Side-chain edits in a minibinder against a clostridial conserved domain protein

The target is a conserved domain protein from Clostridia.

Target sequence: MMLLDLEKYLARLHCFIIPKASIIPIVTVSRQGEPHLIVVGQVKEIREDDTLVFGIYKMKTTQQNIQDNGKMQVVIATREGGPKGYRLIGTATIEEQQVLFKAEKAEELL

Starting binder sequence: GSKPLSEAEKAQIAQEALEDFLKKNGIEYNLDKDKNVTYKNENGKEITVNITDMAFSLEVAAKALDGFDSKDKKLFKKRAKEALEDFQ

Modelled complex:
Amino acid sequence: MMLLDLEKYLARLHCFIIPKASIIPIVTVSRQGEPHLIVVGQVKEIREDDTLVFGIYKMKTTQQNIQDNGKMQVVIATREGGPKGYRLIGTATIEEQQVLFKAEKAEELL
Amino acid sequence: GSKPLSEAEKAQIAQEALEDFLKKNGIEYNLDKDKNVTYKNENGKEITVNITDMAFSLEVAAKALDGFDSKDKKLFKKRAKEALEDFQ
Repeated sequence: MMLLDLEKYLARLHCFIIPKASIIPIVTVSRQGEPHLIVVGQVKEIREDDTLVFGIYKMKTTQQNIQDNGKMQVVIATREGGPKGYRLIGTATIEEQQVLFKAEKAEELL
Repeated sequence: GSKPLSEAEKAQIAQEALEDFLKKNGIEYNLDKDKNVTYKNENGKEITVNITDMAFSLEVAAKALDGFDSKDKKLFKKRAKEALEDFQ
């Protein structure tokens, strides 16, 4: 059985991000290709199917971008064990004032 | 300026952006000598944010955005401020 790098990164998020206060950058893109960066303080929930749930409060541009194309990236950065940066690339939907993000790919940024 | 930002400059920009956010929302906070900002969120829970970690996270995110270039202090400050306007 081949383990996907994505599962490794989600385990890091679950084990290290949720029990600590954290800064989580989120990137979406407009229909014209303009990136939009926001920061959230935590993932509200990690579901059993690895869906990440975020609050949508005050996310006008991010919400519009998700509605237009569903593209989203979540940036995971840590200095524990040396500087490391990753991005989760996937799709998001908006349901009942929450952003539901499903990662499809993980990339190392450093 | 055209020079790459130092780690200290990036940390200062991130600190100012976080402090501006907290002050704008009437949130009292403590900043210690290790660059940890501690405050209570809207649920009364004590939150600690390390400024150096925050600056690193913002830089990583900026590199993920094609066309974001942290050589320019003004641009990094703008990106940090904009990102924190939606901080939850």

All structures and binding effects described here are computed estimates that only experiment could confirm.

(1) The first mutant changes binder Val60 to Phe in helix 2 and Ala83 to Arg in helix 3, and is predicted to bind worse than the starting design. Val60 originally rests against target Val75, Ala77 and Leu109, while Ala83 lies on target Leu37, Ile38 and Val39 and forms a backbone-to-backbone hydrogen bond with the last. The mutant cannot be placed reliably on the target. Either larger side chain may crowd its site, and the starting design remains the running best.

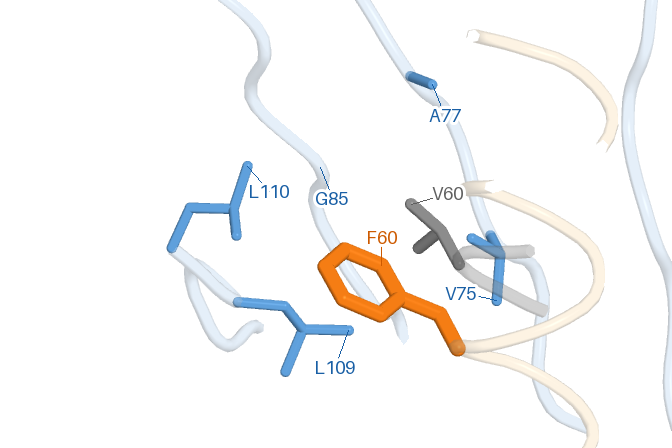
Binder Val60 to Phe near target Val75, Ala77 and Leu109, with the old side chain gray, the new one orange and target residues blue. The close-ups each come from a single predicted structure, whose polar contacts are dashed; some don't hold up in repeat predictions, and the text doesn't count them.

(2) With binder Ala83 to Val as the sole edit, the modelled interaction gets weaker. No dependable pose emerges, so the new contacts are unknown. Because the backbones of binder Ala83 and target Val39 lie within hydrogen-bonding distance, there is probably little room for a branched side chain.

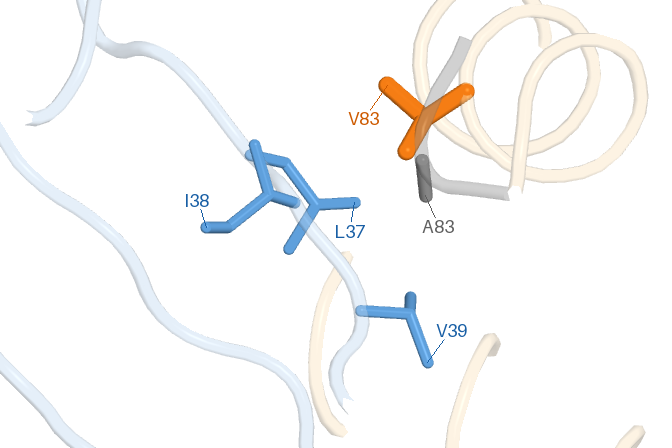
Binder Ala83 to Val beside target Leu37, Ile38 and Val39.

(3) Changing binder Ser57 to Ala in helix 2 strengthens the modelled interaction. Serine contacts target Pro25, and alanine touches both Pro25 and Ile23. These nonpolar side chains offer a hydroxyl no partner, which plausibly favors a plain methyl group. This mutant becomes the running best.

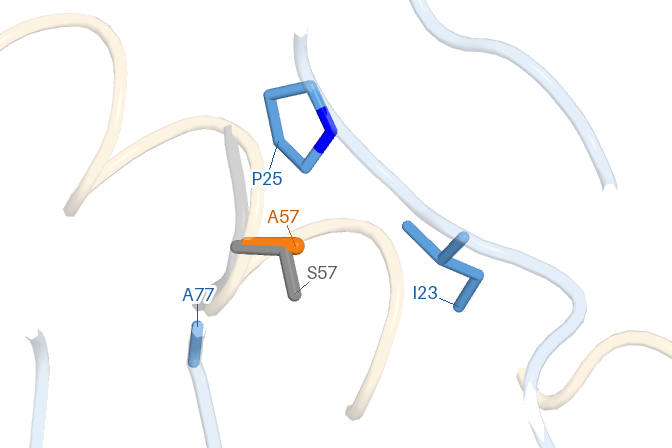
Binder Ser57 to Ala beside target Ile23, Pro25 and Ala77.

(4) A mutant combining binder Ala57 to Ser, Leu58 to Arg and Glu82 to Ala is predicted to bind worse. Ser57 trades nonpolar packing for a hydrogen bond to target Ser22, Arg58 leans on target Ile23 where leucine grazed Val39, and Ala82 gives up a faint contact with target Leu37. The binder also shifts, drawing its Val60 off target Val75 and bringing its Phe68 onto target Val27 and Pro35. The result agrees with a preference for Ala57, although the three effects cannot be separated.

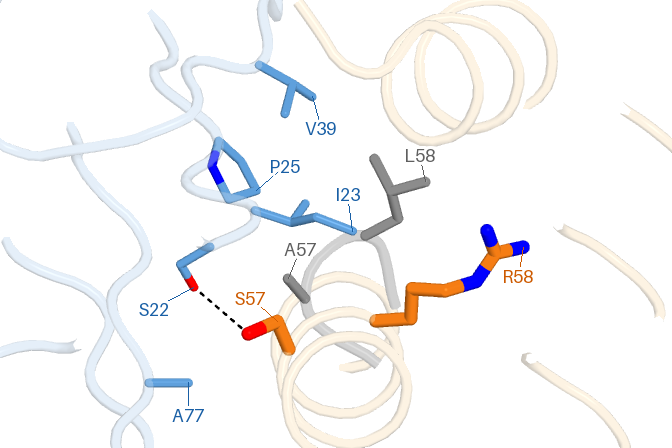
Binder Ala57 to Ser and Leu58 to Arg near target Ser22, Ile23, Pro25 and Val39.

(5) The modelled interaction gets stronger when binder Glu59 to Met is paired with Arg79 to Leu. In helix 2, Met59 brushes target Leu110, whereas glutamate had no lasting contact. In helix 3, Leu79 settles against target Leu37, which arginine only skimmed, and binder Val60 also gains target Leu110. Replacing charged residues near these leucines probably extends the hydrophobic interface. Neither edit is tested alone, and both are carried forward.

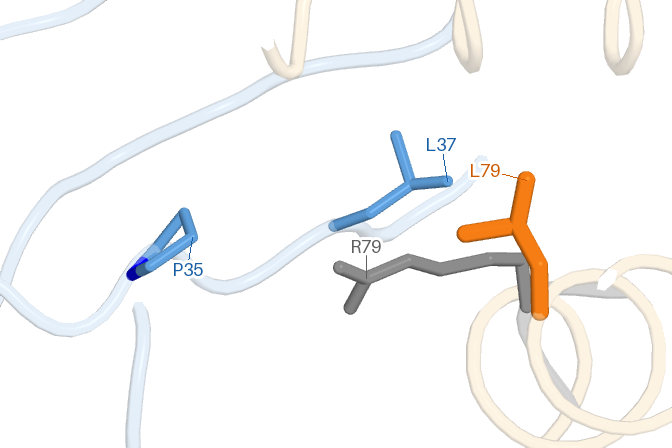
Binder Arg79 to Leu beside target Pro35 and Leu37.

(6) Binder Ala64 to Glu, at the end of helix 2, weakens the modelled interaction. Alanine touches target Leu109 and hydrogen-bonds through its backbone to target Arg87. Glutamate instead lies against target Gln73 and forms a salt bridge with Arg87. Further along the helix, however, binder Phe56 loses target Thr78, Arg79 and Pro83 while gaining Leu109. Accommodating the longer side chain may cost more in packing than the salt bridge returns.

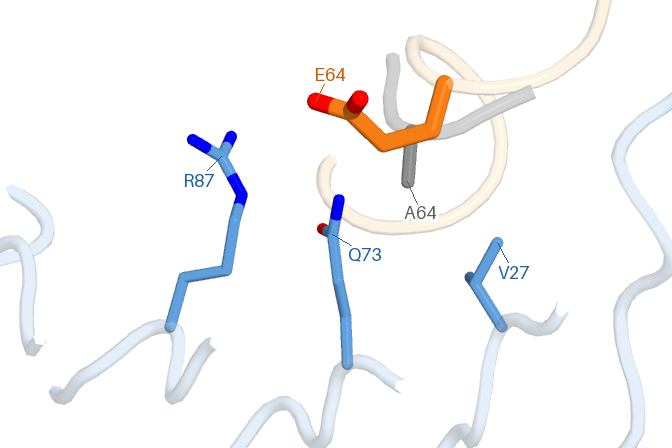
Binder Ala64 to Glu near target Val27, Gln73 and Arg87, with the old binder laid onto the new pose.

(7) The mutant carrying binder Asn50 to Gln and Glu85 to Trp is predicted to bind far worse. Both sites are peripheral: Asn50 in strand 3 grazes target Ile23 and Arg79, and Glu85 in helix 3 just reaches target Lys58. The mutant has no trustworthy pose, and such light contacts do not explain so large a loss.

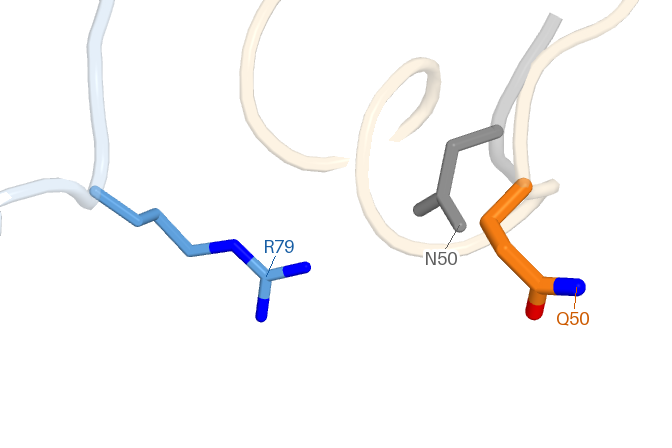
Binder Asn50 to Gln beside target Arg79.

(8) Binder Ala61 to Gly in helix 2 makes the modelled interaction much stronger. Alanine presses on target Pro25 and Leu37, whereas glycine only lightly meets these residues, Val27 and Val75. Binder Asn50 also gains a hydrogen bond to target Arg79. Glycine usually destabilizes a helix, so the gain suggests that even a methyl group hinders seating against this surface. Gly61 joins the running best.

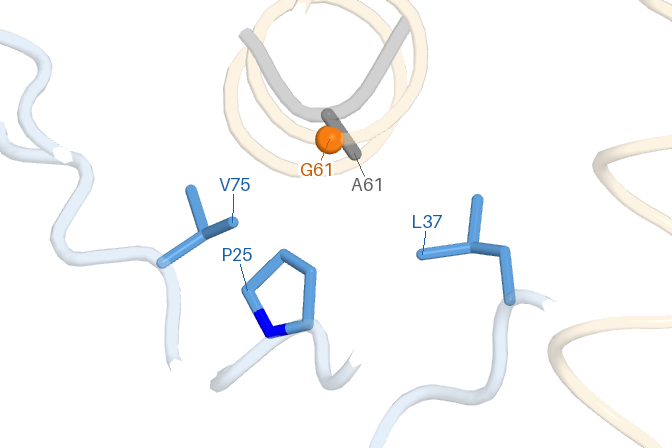
Binder Ala61 to Gly facing target Pro25, Leu37 and Val75.

(9) Predicted binding is essentially unchanged by binder Gln12 to Asp together with Asp86 to Asn. Position 12 in helix 1 has no persistent target contact in either form. In helix 3, Asp86 lies against target Ile38 and Lys58, while Asn86 keeps only Lys58 and hydrogen-bonds to its backbone. Binder Leu84 gains target Val39, but binder Asn50 loses its hydrogen bond. These changes may cancel, and neither edit is kept.

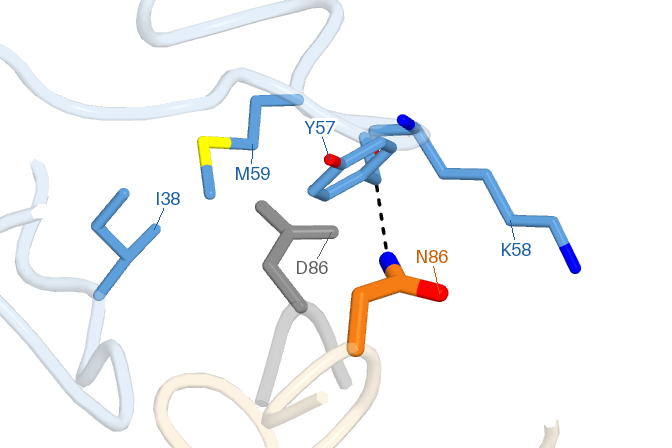
Binder Asp86 to Asn near target Ile38, Tyr57, Lys58 and Met59.

(10) Binder Glu9 to Gln, Ile51 to Leu and Met54 to Leu leave the modelled interaction about as strong as before. Positions 9 and 51 make no sustained contact, and Leu54 in helix 2 covers target Ile23 as methionine does. That contact seems to accept either hydrophobic side chain. The running best stands.

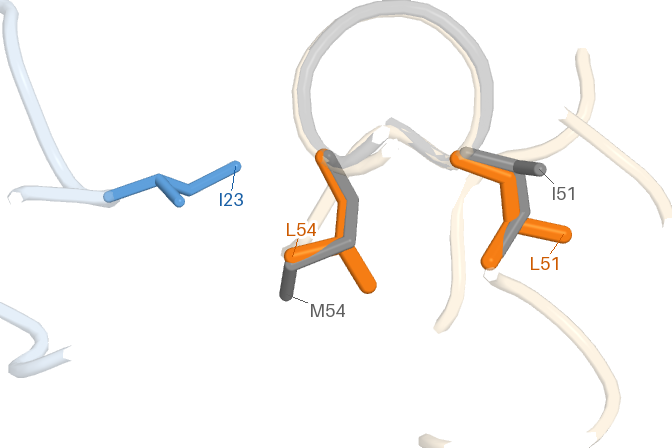
Binder Met54 to Leu and Ile51 to Leu with target Ile23.

(11) When binder Val60 to Ile, Lys63 to Val and Glu85 to Asp are combined, the modelled interaction gets much weaker. Ile60 retains all of valine's neighbours. Lys63 in helix 2 lies along target Leu109 and Leu110, but Val63 scarcely reaches Leu109, and Asp85 loses a marginal contact with target Lys58. In helix 3, binder Leu79 leaves target Leu37, and binder Ala83 loses its backbone bond to target Val39. Extra bulk at 60 or shorter reach at 63 may disturb the whole fit.

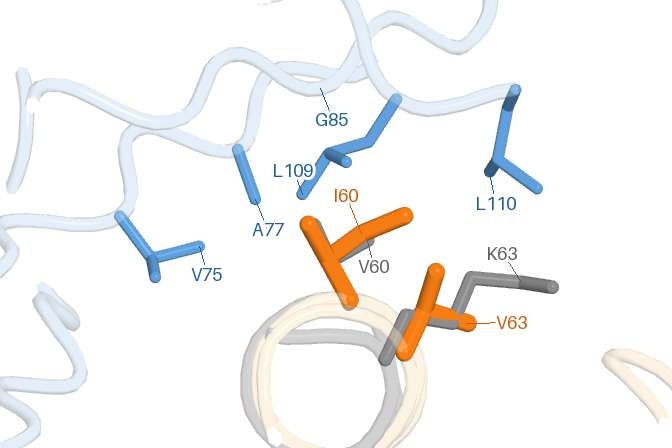
Binder Val60 to Ile and Lys63 to Val near target Val75, Ala77, Leu109 and Leu110.

(12) A mutant with binder Glu9 to Gln, Leu65 to Ile and Ser70 to Thr is predicted to bind better. Only loop position 65 contacts the target, meeting its Val27, Pro35 and Leu37 both before and after. The backbone of binder Ala64 gains a hydrogen bond to target Gln73, while binder Asn50 loses its bond to target Arg79. Isoleucine's branching may adjust the neighbouring backbone favorably, but its effect is not isolated. All three edits enter the running best.

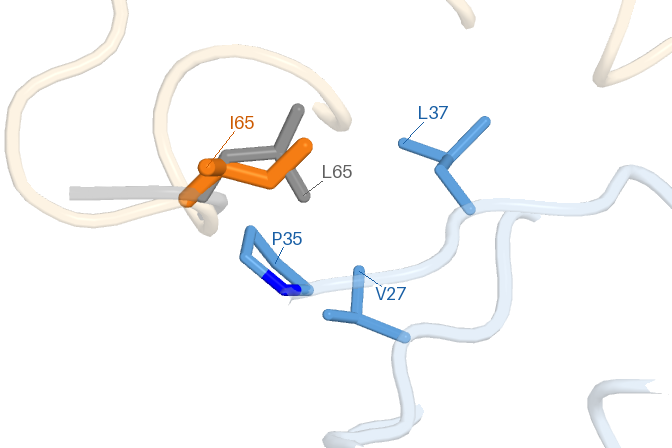
Binder Leu65 to Ile beside target Val27, Pro35 and Leu37.

(13) Together, binder Met54 to Ile, Phe87 to Arg and Gln88 to Trp weaken the modelled interaction. Ile54 still contacts target Ile23, and Trp88 still contacts target Tyr57. The clearest change is in the terminal loop, where Phe87 sits on target Val39 and Val40 but arginine only skims the area. A charged group probably suits these valines poorly, though the loss of a salt bridge between binder Asp66 and target Arg87 may also contribute.

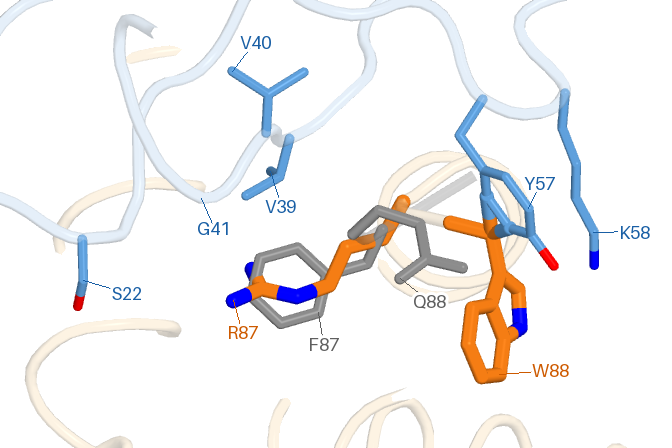
Binder Phe87 to Arg and Gln88 to Trp near target Val39, Val40 and Tyr57.

(14) For binder Val60 to Thr, Lys63 to Asp and Asp86 to Thr, predicted binding is far worse. No reliable pose is found, so only the old contacts offer clues. Threonine at 60 would bring a hydroxyl among target Val75, Ala77, Leu109 and Leu110, and aspartate at 63 would replace lysine's long aliphatic stem with a short charged group beside the two leucines. Thr86 could also disturb contacts with target Ile38 and Lys58.

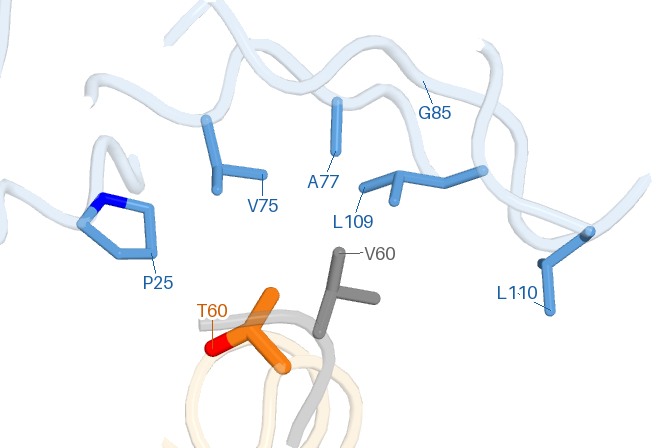
Binder Val60 to Thr among target Val75, Ala77, Leu109 and Leu110.

(15) Binder Asn50 to Ser, Leu58 to Phe and Ile65 to Thr give a much weaker modelled interaction. Position 50 stays marginal, and Phe58 meets target Val39 more fully than leucine does. Thr65 retains target Val27 and Pro35 but loses Leu37. Binder Ala64 also loses its bond to target Gln73, and binder Val60 parts from target Leu110. A smaller, polar residue at 65 is a plausible cause, as is crowding by Phe58.

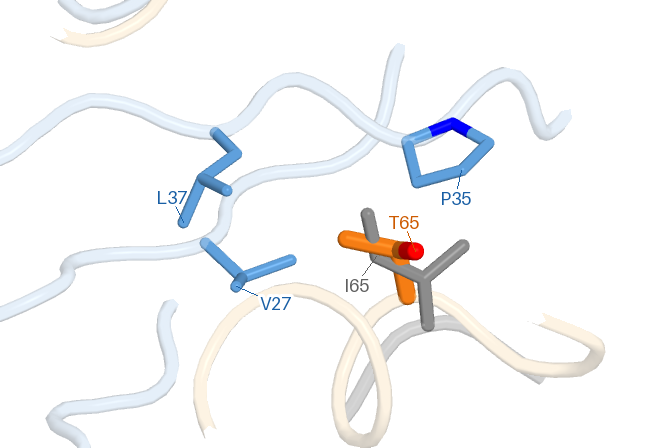
Binder Ile65 to Thr beside target Val27, Pro35 and Leu37.

(16) With binder Asn50 to Tyr, Lys63 to Phe and Asp86 to Ala, the design is predicted to bind worse. Each position keeps one target neighbour and loses another: Tyr50 no longer grazes target Ile23, Phe63 loses target Leu110, and Ala86 loses target Lys58. Binder Val60 also leaves target Leu110, and binder Ala64 loses its bond to target Gln73. A new hydrogen bond from binder Thr52 to target Arg79 apparently does not compensate.

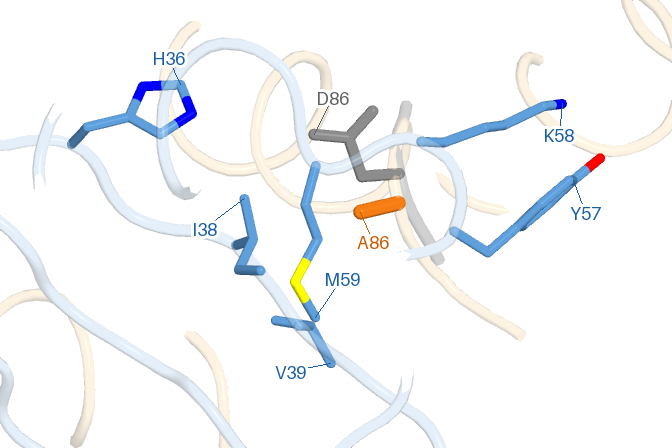
Binder Asp86 to Ala near target Ile38, Tyr57 and Lys58.

The best design overall is mutant 12, which is predicted to bind far better than the starting design and has a confidently modelled interface. It carries Glu9 to Gln, Ser57 to Ala, Glu59 to Met, Ala61 to Gly, Leu65 to Ile, Ser70 to Thr and Arg79 to Leu.

Final binder sequence: GSKPLSEAQKAQIAQEALEDFLKKNGIEYNLDKDKNVTYKNENGKEITVNITDMAFALMVGAKAIDGFDTKDKKLFKKLAKEALEDFQ

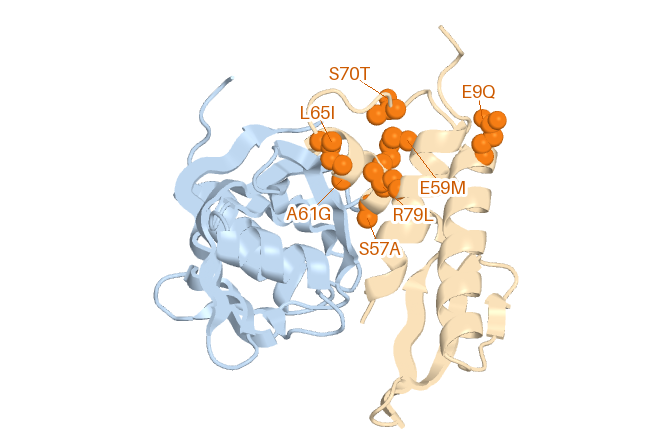
The whole final complex, with the target pale blue, the binder pale orange and side chains that differ from the start as orange spheres.

Against this target, the predictions favor a mostly nonpolar binder face with small residues at its closest approaches. The clearest evidence, from single edits, supports binder Ala57 over target Ile23 and Pro25, Gly61 opposite target Pro25 and Leu37, Ala64 beside target Arg87, and Ala83 where the backbone bonds to target Val39.

Around these positions, the favored design uses larger hydrophobic groups, although the evidence comes from combined edits or contacts alone. Binder Met54 or Leu54 covers target Ile23, Phe56 spans target Ala77 to Arg79 and Pro83, and Val60 meets target Val75 and, with the long side chain of binder Lys63, target Leu109 and Leu110. Binder Ile65 and Leu79 share target Leu37, and binder Phe87 covers target Val39 and Val40. Salt bridges join binder Asp53 and Asp66 to target Arg79 and Arg87, respectively. The predictions argue against enlarging the small residues, placing polar or charged groups on the hydrophobic patches, and gaining a hydrogen bond or salt bridge at the expense of existing packing.